# Nanobody mutations at the interface with a FeoA-like protein

The target is the ferrous iron transporter FeoA-like domain-containing protein from Bacillota.

Target sequence: MALTKLGPGKNCRIKKINAGMMATKRLYEMGLNTGSKIKVVKNDIGPVIVSIYGNKIALGRGLAEKIIVVN

Starting nanobody, numbered sequentially along the chain: EVQLVESGGGLVKPGGSLRLSCAASGFTFSIYFMAWFRQAPGKEREFVSAIDSEGSTHYADSVKGRFTISRDNAKNSLYLQMNSLRAEDTAVYYCAASTGGILFIDGTRGLVWGQGTLVTVSS

In silico complex, binder last:
């Protein structure tokens, strides 16, 4: 399911990234790749805030919709 | 040529207001994730607020309800309206930019920075 469908406090793993090449490369550089464990910190009307390896990253909602996760 | 130039800092009494501006040049401002960070003397730089290319905003808990981030893409400008200022808001405030719809909140990695503008909140 898309990352934008997970509520705050939920843990998940990245299954697939359907973003363009540059956005996907940026995600990989920040440690967000297939199999990465992430926690949704905030997901309401603003950017989706996730925690990965103890670091918080803000994802624009358009990008977050292209990140497919399993929980 | 990528430049971020902050202005609007100054001395203000507790309870007062300031509006910070950041003039951006050398990149396509409208597609960047923009943010404000601040650094108090002797402390690490910390996240204040962010606004994505679609106008969606996020705030640190310590400033929610008092600070408002905004952008004017036609003027390549980022703003921070700071109300109900407190002594603990004293810091150098930095404008920051990130591409790709991604902003690292708990660090400074991958960001383009301005030189900062000093805000002092004191009686």
């Amino acid at each position: 399911m898309a990352l934008t469908k997970l509520g705050p406090g939920k843990n998940c793993r990245i299954k697939k990234i359907n973003a363009g090449m540059m956005a996907t490369k940026r995600l990989y550089e920040m440690g967000l790749n297939t199999g990465s464990k992430i926690k949704v910190v905030k997901n309401d009307i603003g950017p989706v805030i996730v925690s990965i390896y103890g670091n918080k990253i803000a994802l624009g909602r358009g990008l977050a919709e292209k990140i497919i996760v399993v929980n | 040529e990528v430049q971020l130039v902050e202005s609007g800092g100054g001395l203000v009494k507790p309870g007062g207001s300031l509006r910070l501006s950041c003039a951006a040049s050398g990149f396509t401002f409208s597609i960047y994730f923009m943010a404000w960070f601040r650094q108090a003397p002797g402390k690490e730089r910390e996240f204040v607020s962010a606004i994505d290319s679609e106008g969606s905003t996020h705030y640190a808990d310590s400033v929610k309800g008092r600070f408002t981030i905004s952008r004017d893409n036609a003027k390549n400008s980022l703003y921070l309206q700071m109300n109900s200022l407190r002594a603990e808001d004293t810091a150098v405030y930095y404008c920051a930019a990130s591409t790709g719809g991604i902003l690292f909140i708990d660090g400074t990695r991958g960001l383009v920075w301005g030189q900062g503008t000093l805000v002092t909140v004191s009686s």

All structures and binding outcomes here are computed predictions, not measurements.

## 1. D52->G/L103->V

In the starting binder, D52 of CDR2 lightly touches target P47, G60 and R61, while L103 of CDR3 pairs its backbone with that of target A58. The predicted effect of the two mutations is negative. The variant cannot be placed reliably on the target, so contacts offer no explanation and neither mutation can be singled out. The starting design stays.

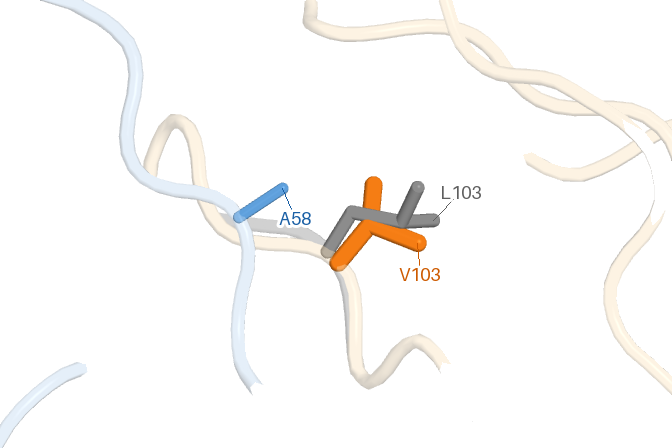
Binder L103->V beside target A58, with the old side chain gray, the new one orange and the target blue. Each close-up shows one of several predicted models, with close polar atoms joined by dashes; the text counts only contacts that most of the models share.

## 2. S56->L/I105->F

Binder S56, in CDR2, rests on target loop residues G46 and P47. I105, in CDR3, lies against target I49, K56 and A58 and shares a backbone hydrogen bond with K56. Predicted binding is essentially unchanged, and neither mutation is kept.

L56 contacts target G46 and R61. F105 adds target I57 but loses the backbone bond, while binder F104 loses its packing with target N55 and binder D106 its contacts with K56. The added packing may be offset by disruption along CDR3.

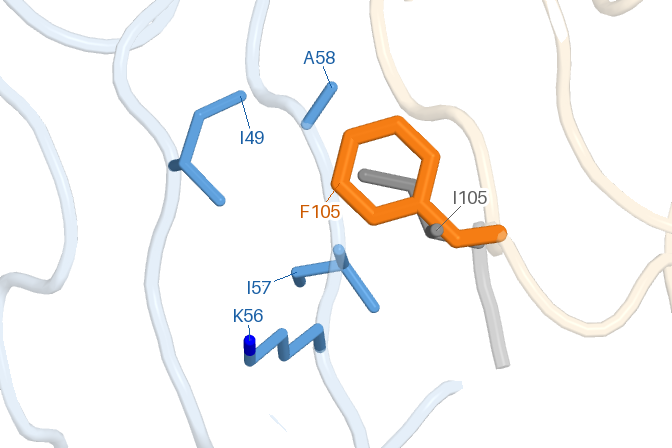
Binder I105->F among target I49, K56, I57 and A58.

## 3. L103->Y

Binder L103, whose backbone bonds to target A58, now changes alone. The result is a predicted loss, leaving the starting design in place. No dependable pose emerges to explain it, though a bulky ring may be hard to fit where the two backbones meet.

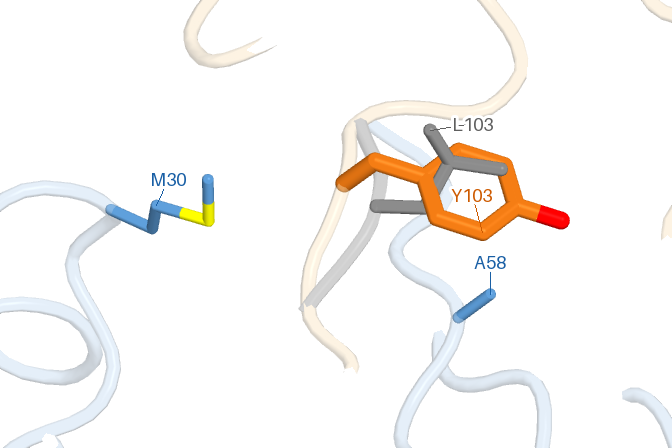
Binder L103->Y near target M30 and A58.

## 4. I102->R/G110->R

In CDR3, binder I102 nestles among target R26, L27, M30, L59 and L63, and binder G110 grazes R26. The pair is disfavored by the calculation and is dropped. The new contacts are uncertain. A charge probably suits the largely hydrophobic patch around position 102 poorly, and either arginine could repel target R26.

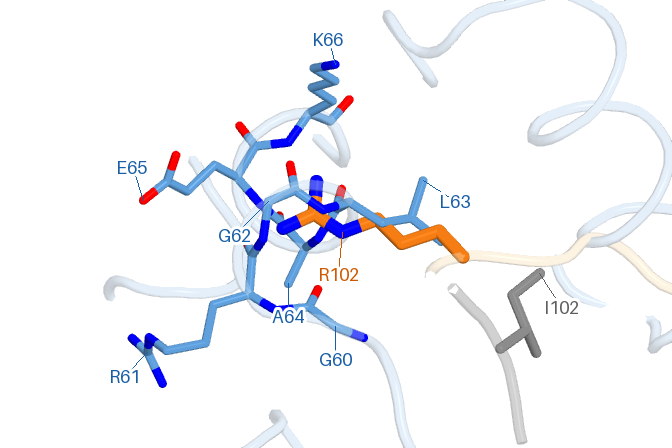
Binder I102->R, laid onto the earlier design's pose, with target residues G60 through K66.

## 5. T99->G/F104->L

Binder T99, in CDR3, hydrogen-bonds through its backbone to target R26, and binder F104 lies against target M30, N55 and I57. The modelled interaction gets much stronger, making this the best design so far.

G99 keeps the bond to R26, which needs no binder side chain. L104 only brushes target M30, N55, K56 and I57, so added contact does not explain the gain. Smaller residues may let CDR3 settle with less strain, but their contributions cannot be separated.

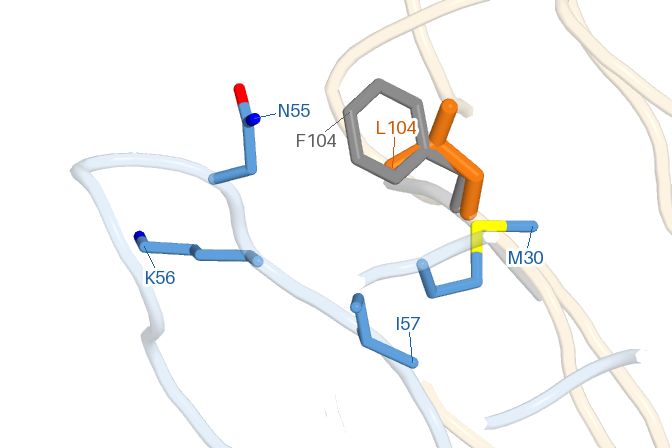
Binder F104->L with target M30, N55, K56 and I57.

## 6. L104->I

Binder L104, in light contact with target M30, N55, K56 and I57, is exchanged for its isomer. This is predicted to diminish binding relative to design 5, so leucine stays. I104 packs only against M30, on a target helix. Since size and hydrophobicity hardly change, shape is the likely cause: branching next to the backbone may fit less well beside the target strand.

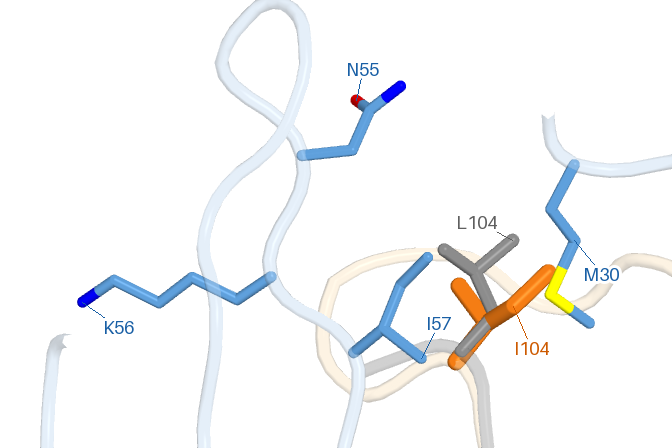
Binder L104->I beside target M30, N55, K56 and I57.

## 7. D52->I/S98->Y

In the best design so far, binder D52 sits against target P47 and G60, and S98 of CDR3 hydrogen-bonds to target R26. The mutations bring a large predicted loss and are discarded. No reliable bound arrangement is found. Tyrosine may be too long to reproduce the serine's bond, and isoleucine may suit the polar backbone near target G60 poorly; either could be responsible.

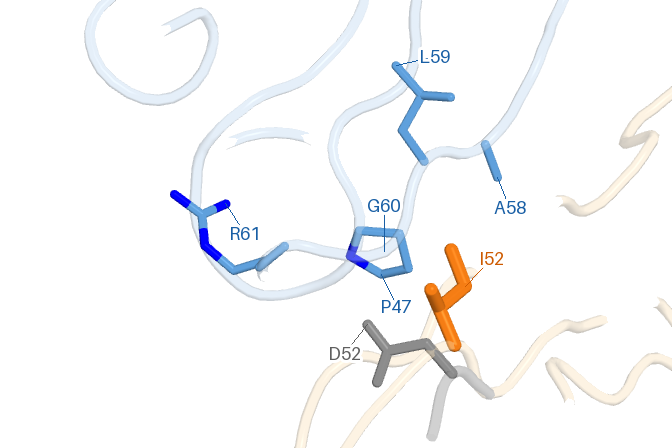
Binder D52->I, superposed on the earlier design's pose, with target P47 and A58 through R61.

## 8. G100->S

Binder G100, in CDR3, makes glancing contact with target M22, A23, R26 and L63. Serine is strongly disfavored by the calculation, and glycine is retained. The variant's pose is unresolved. There may be no room for even a small side chain, or the loop may need a backbone conformation that only glycine adopts easily.

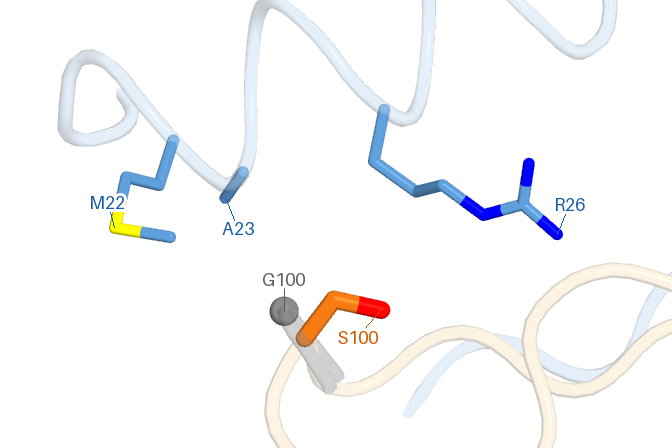
Binder G100->S facing target M22, A23 and R26.

## 9. D106->L/G110->W

Binder D106, in CDR3, leans on target K56 and hydrogen-bonds to its backbone, while binder G110 just reaches target R26. The predicted effect is strongly negative, so design 5 remains the best design so far. Without a trustworthy pose, the cause is open. Leucine cannot make side-chain hydrogen bonds, and tryptophan may crowd the loop.

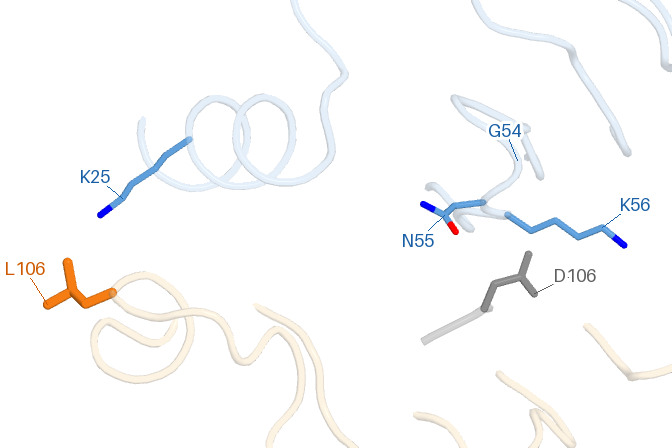
Binder D106->L, laid onto the earlier design's pose, with target K25, G54, N55 and K56.

## 10. S56->G

Binder S56 rests against target loop residues G46 and P47. Removing its side chain is predicted to boost binding greatly, and this becomes the best design so far.

G56 only skims those residues, and binder framework residue K64 is no longer close to the like-charged target K42. Glycine may let CDR2 turn more comfortably, and reduced repulsion may help. Simple crowding seems less likely, since design 2 carries leucine here, alongside another mutation, without a net loss.

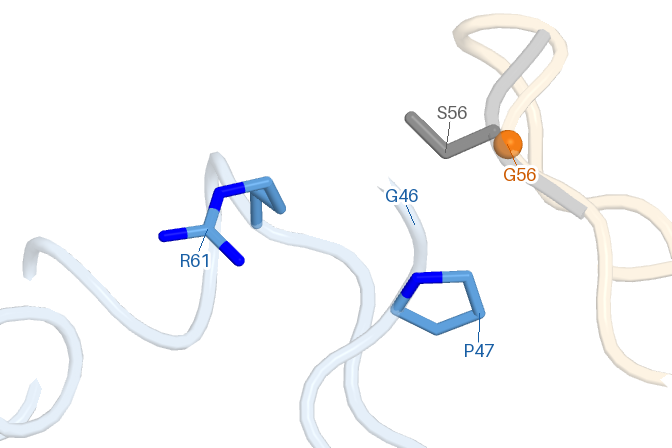
Binder S56->G near target G46, P47 and R61.

## 11. T57->L/D106->N

Binder T57, in CDR2, lightly touches target K42, G46 and P47. Binder D106 contacts target N55 and K56 and bonds to the K56 backbone. Together the mutations give a predicted gain over design 10, and both are carried forward.

L57 grazes G46 and P47, while N106 keeps the aspartate's contacts and adds a hydrogen bond to the target G54 backbone. Elsewhere, binder E54 gains a bond to the target R61 backbone, binder L104 settles against target N55, and binder K64 again approaches target K42. Unlike aspartate, asparagine can donate a side-chain hydrogen bond to a carbonyl. This plausibly helps, although neither mutation is tested alone.

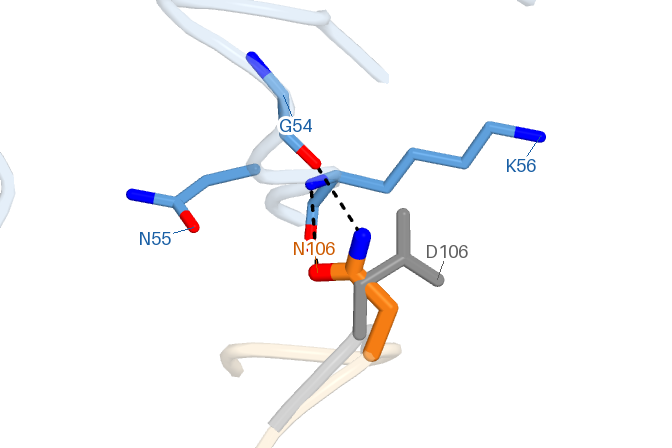
Binder D106->N with target G54, N55 and K56.

## 12. D52->K/G110->D

Binder D52 now lies against target P47, and binder G110 remains at the edge of target R26. The modelled interaction gets much weaker than in design 11, which is retained. The variant has no well-defined pose. Lysine might be repelled by nearby target R61, or aspartate might distort CDR3 despite carrying a charge complementary to R26.

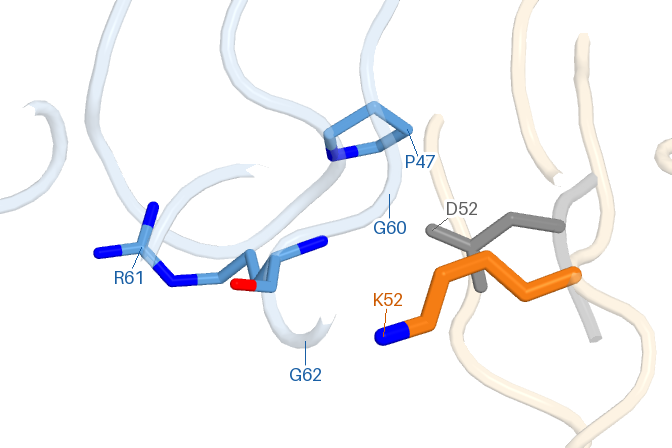
Binder D52->K near target P47, G60, R61 and G62.

## 13. H58->V/N106->L

Binder H58, in CDR2, hydrogen-bonds to target K42 and contacts I49. Binder N106 bonds to the backbone of target G54 and K56 and rests on N55 and K56. A large predicted loss follows, and both mutations are dropped.

V58 contacts target P47 instead. L106 still touches K56 and pairs with it backbone to backbone, but loses G54 and N55. The bond from binder E54 to target R61 also disappears. Hydrophobic packing probably fails to replace the lost hydrogen bonds, though each position's share is unknown.

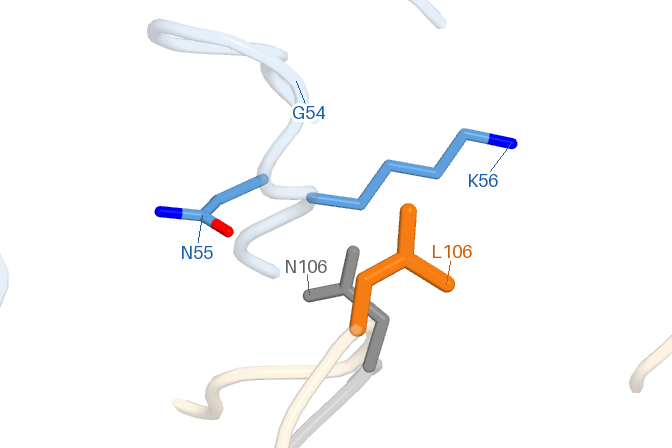
Binder N106->L beside target G54, N55 and K56.

## 14. D52->F

Binder D52, in contact with target P47, is this time mutated alone. Phenylalanine is predicted to diminish binding sharply, so aspartate stays.

F52 lies against target P47 and A58. Binder E54 gains packing with target G46, P47 and G60 but loses its bond to the G62 backbone. Target K42 loses both its hydrogen bond to binder H58 and its proximity to binder K64. The ring appears to shift CDR2, sacrificing polar contacts that matter more than the added packing.

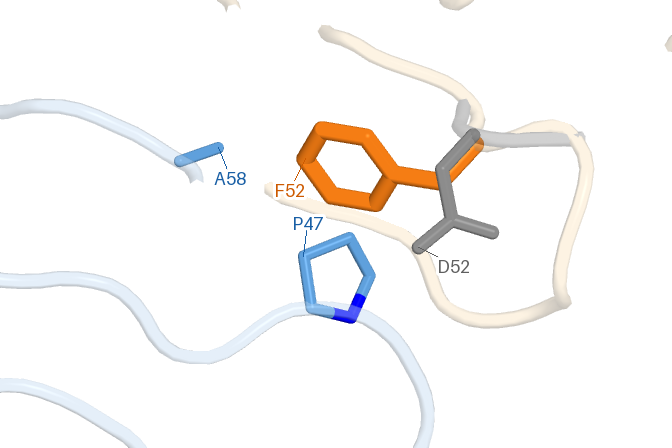
Binder D52->F with target P47 and A58, the old binder laid onto the new pose.

## 15. L57->I/R109->N

Binder L57 brushes target G46 and P47, and R109 of CDR3 has marginal contact with target M30. The predicted effect is neutral, and design 11 remains the best design so far. I57 keeps the same light contacts, while N109 has no persistent partner on the target. Both positions seem peripheral enough to tolerate these mutations.

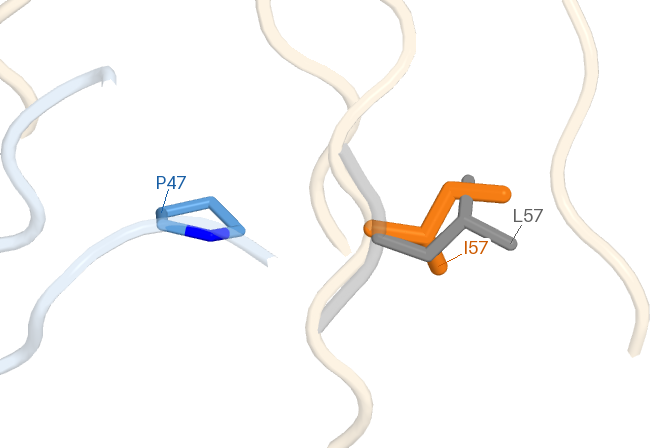
Binder L57->I next to target P47.

## 16. D52->E/I102->V

Binder D52 rests on target P47, and binder I102 fills the patch formed by target R26, L27, M30, L59 and L63. The calculation shows no clear preference, and the pair is not adopted.

E52 contacts target G60 and bonds to the R61 backbone, while binder E54 loses its bonds to R61 and G62. V102 keeps R26, L27 and L59 but no longer reaches M30 or L63, and the backbone of binder G110 gains a bond to R26. Both mutations preserve side-chain character, and the exchanged contacts may roughly cancel.

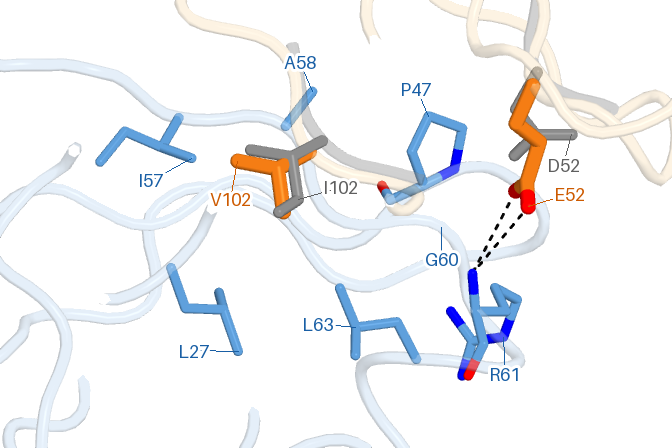
Binder D52->E/I102->V with target residues including L27, P47, G60, R61 and L63.

## What the predictions favor

The best design overall is design 11, which carries S56->G/T57->L/T99->G/F104->L/D106->N and shows a large predicted gain over the start, with a confidently modelled interface.

Final sequence: EVQLVESGGGLVKPGGSLRLSCAASGFTFSIYFMAWFRQAPGKEREFVSAIDSEGGLHYADSVKGRFTISRDNAKNSLYLQMNSLRAEDTAVYYCAASGGGILLINGTRGLVWGQGTLVTVSS

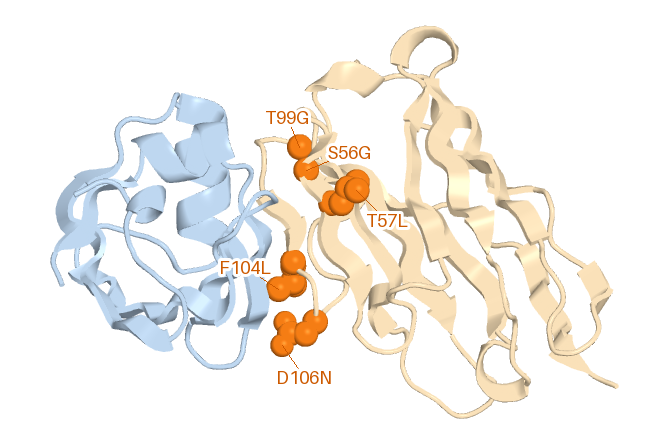
The whole final complex, with the target pale blue, the binder pale orange and side chains that differ from the start as orange spheres.

The predictions favor a CDR3 that pairs with the target's backbone, through binder G101, L103 and I105 opposite target G60, A58 and K56. Aliphatic side chains supply the packing: binder I102 in the patch around target L27, M30, L59 and L63, binder I105 against target I49, and leucine in preference to isoleucine at 104. Polar contacts flank this stretch, with binder S98 and the G99 backbone holding target R26, and binder N106 bonding to the backbone of target G54 and K56.

Around target P47, the favored binder places aromatic F33 of CDR1, an acidic residue at 52 and glycine at 56. Binder E54 bonds to the backbone of target R61 and G62, and binder H58 to target K42.

Single mutations argue against aromatic rings at binder positions 52 and 103 and against even a small side chain at G100. Paired mutations suggest, less certainly, avoiding charge at 102, bulk at 98, replacement of G110, and hydrophobic substitutes for the hydrogen-bonding residues at 58 and 106.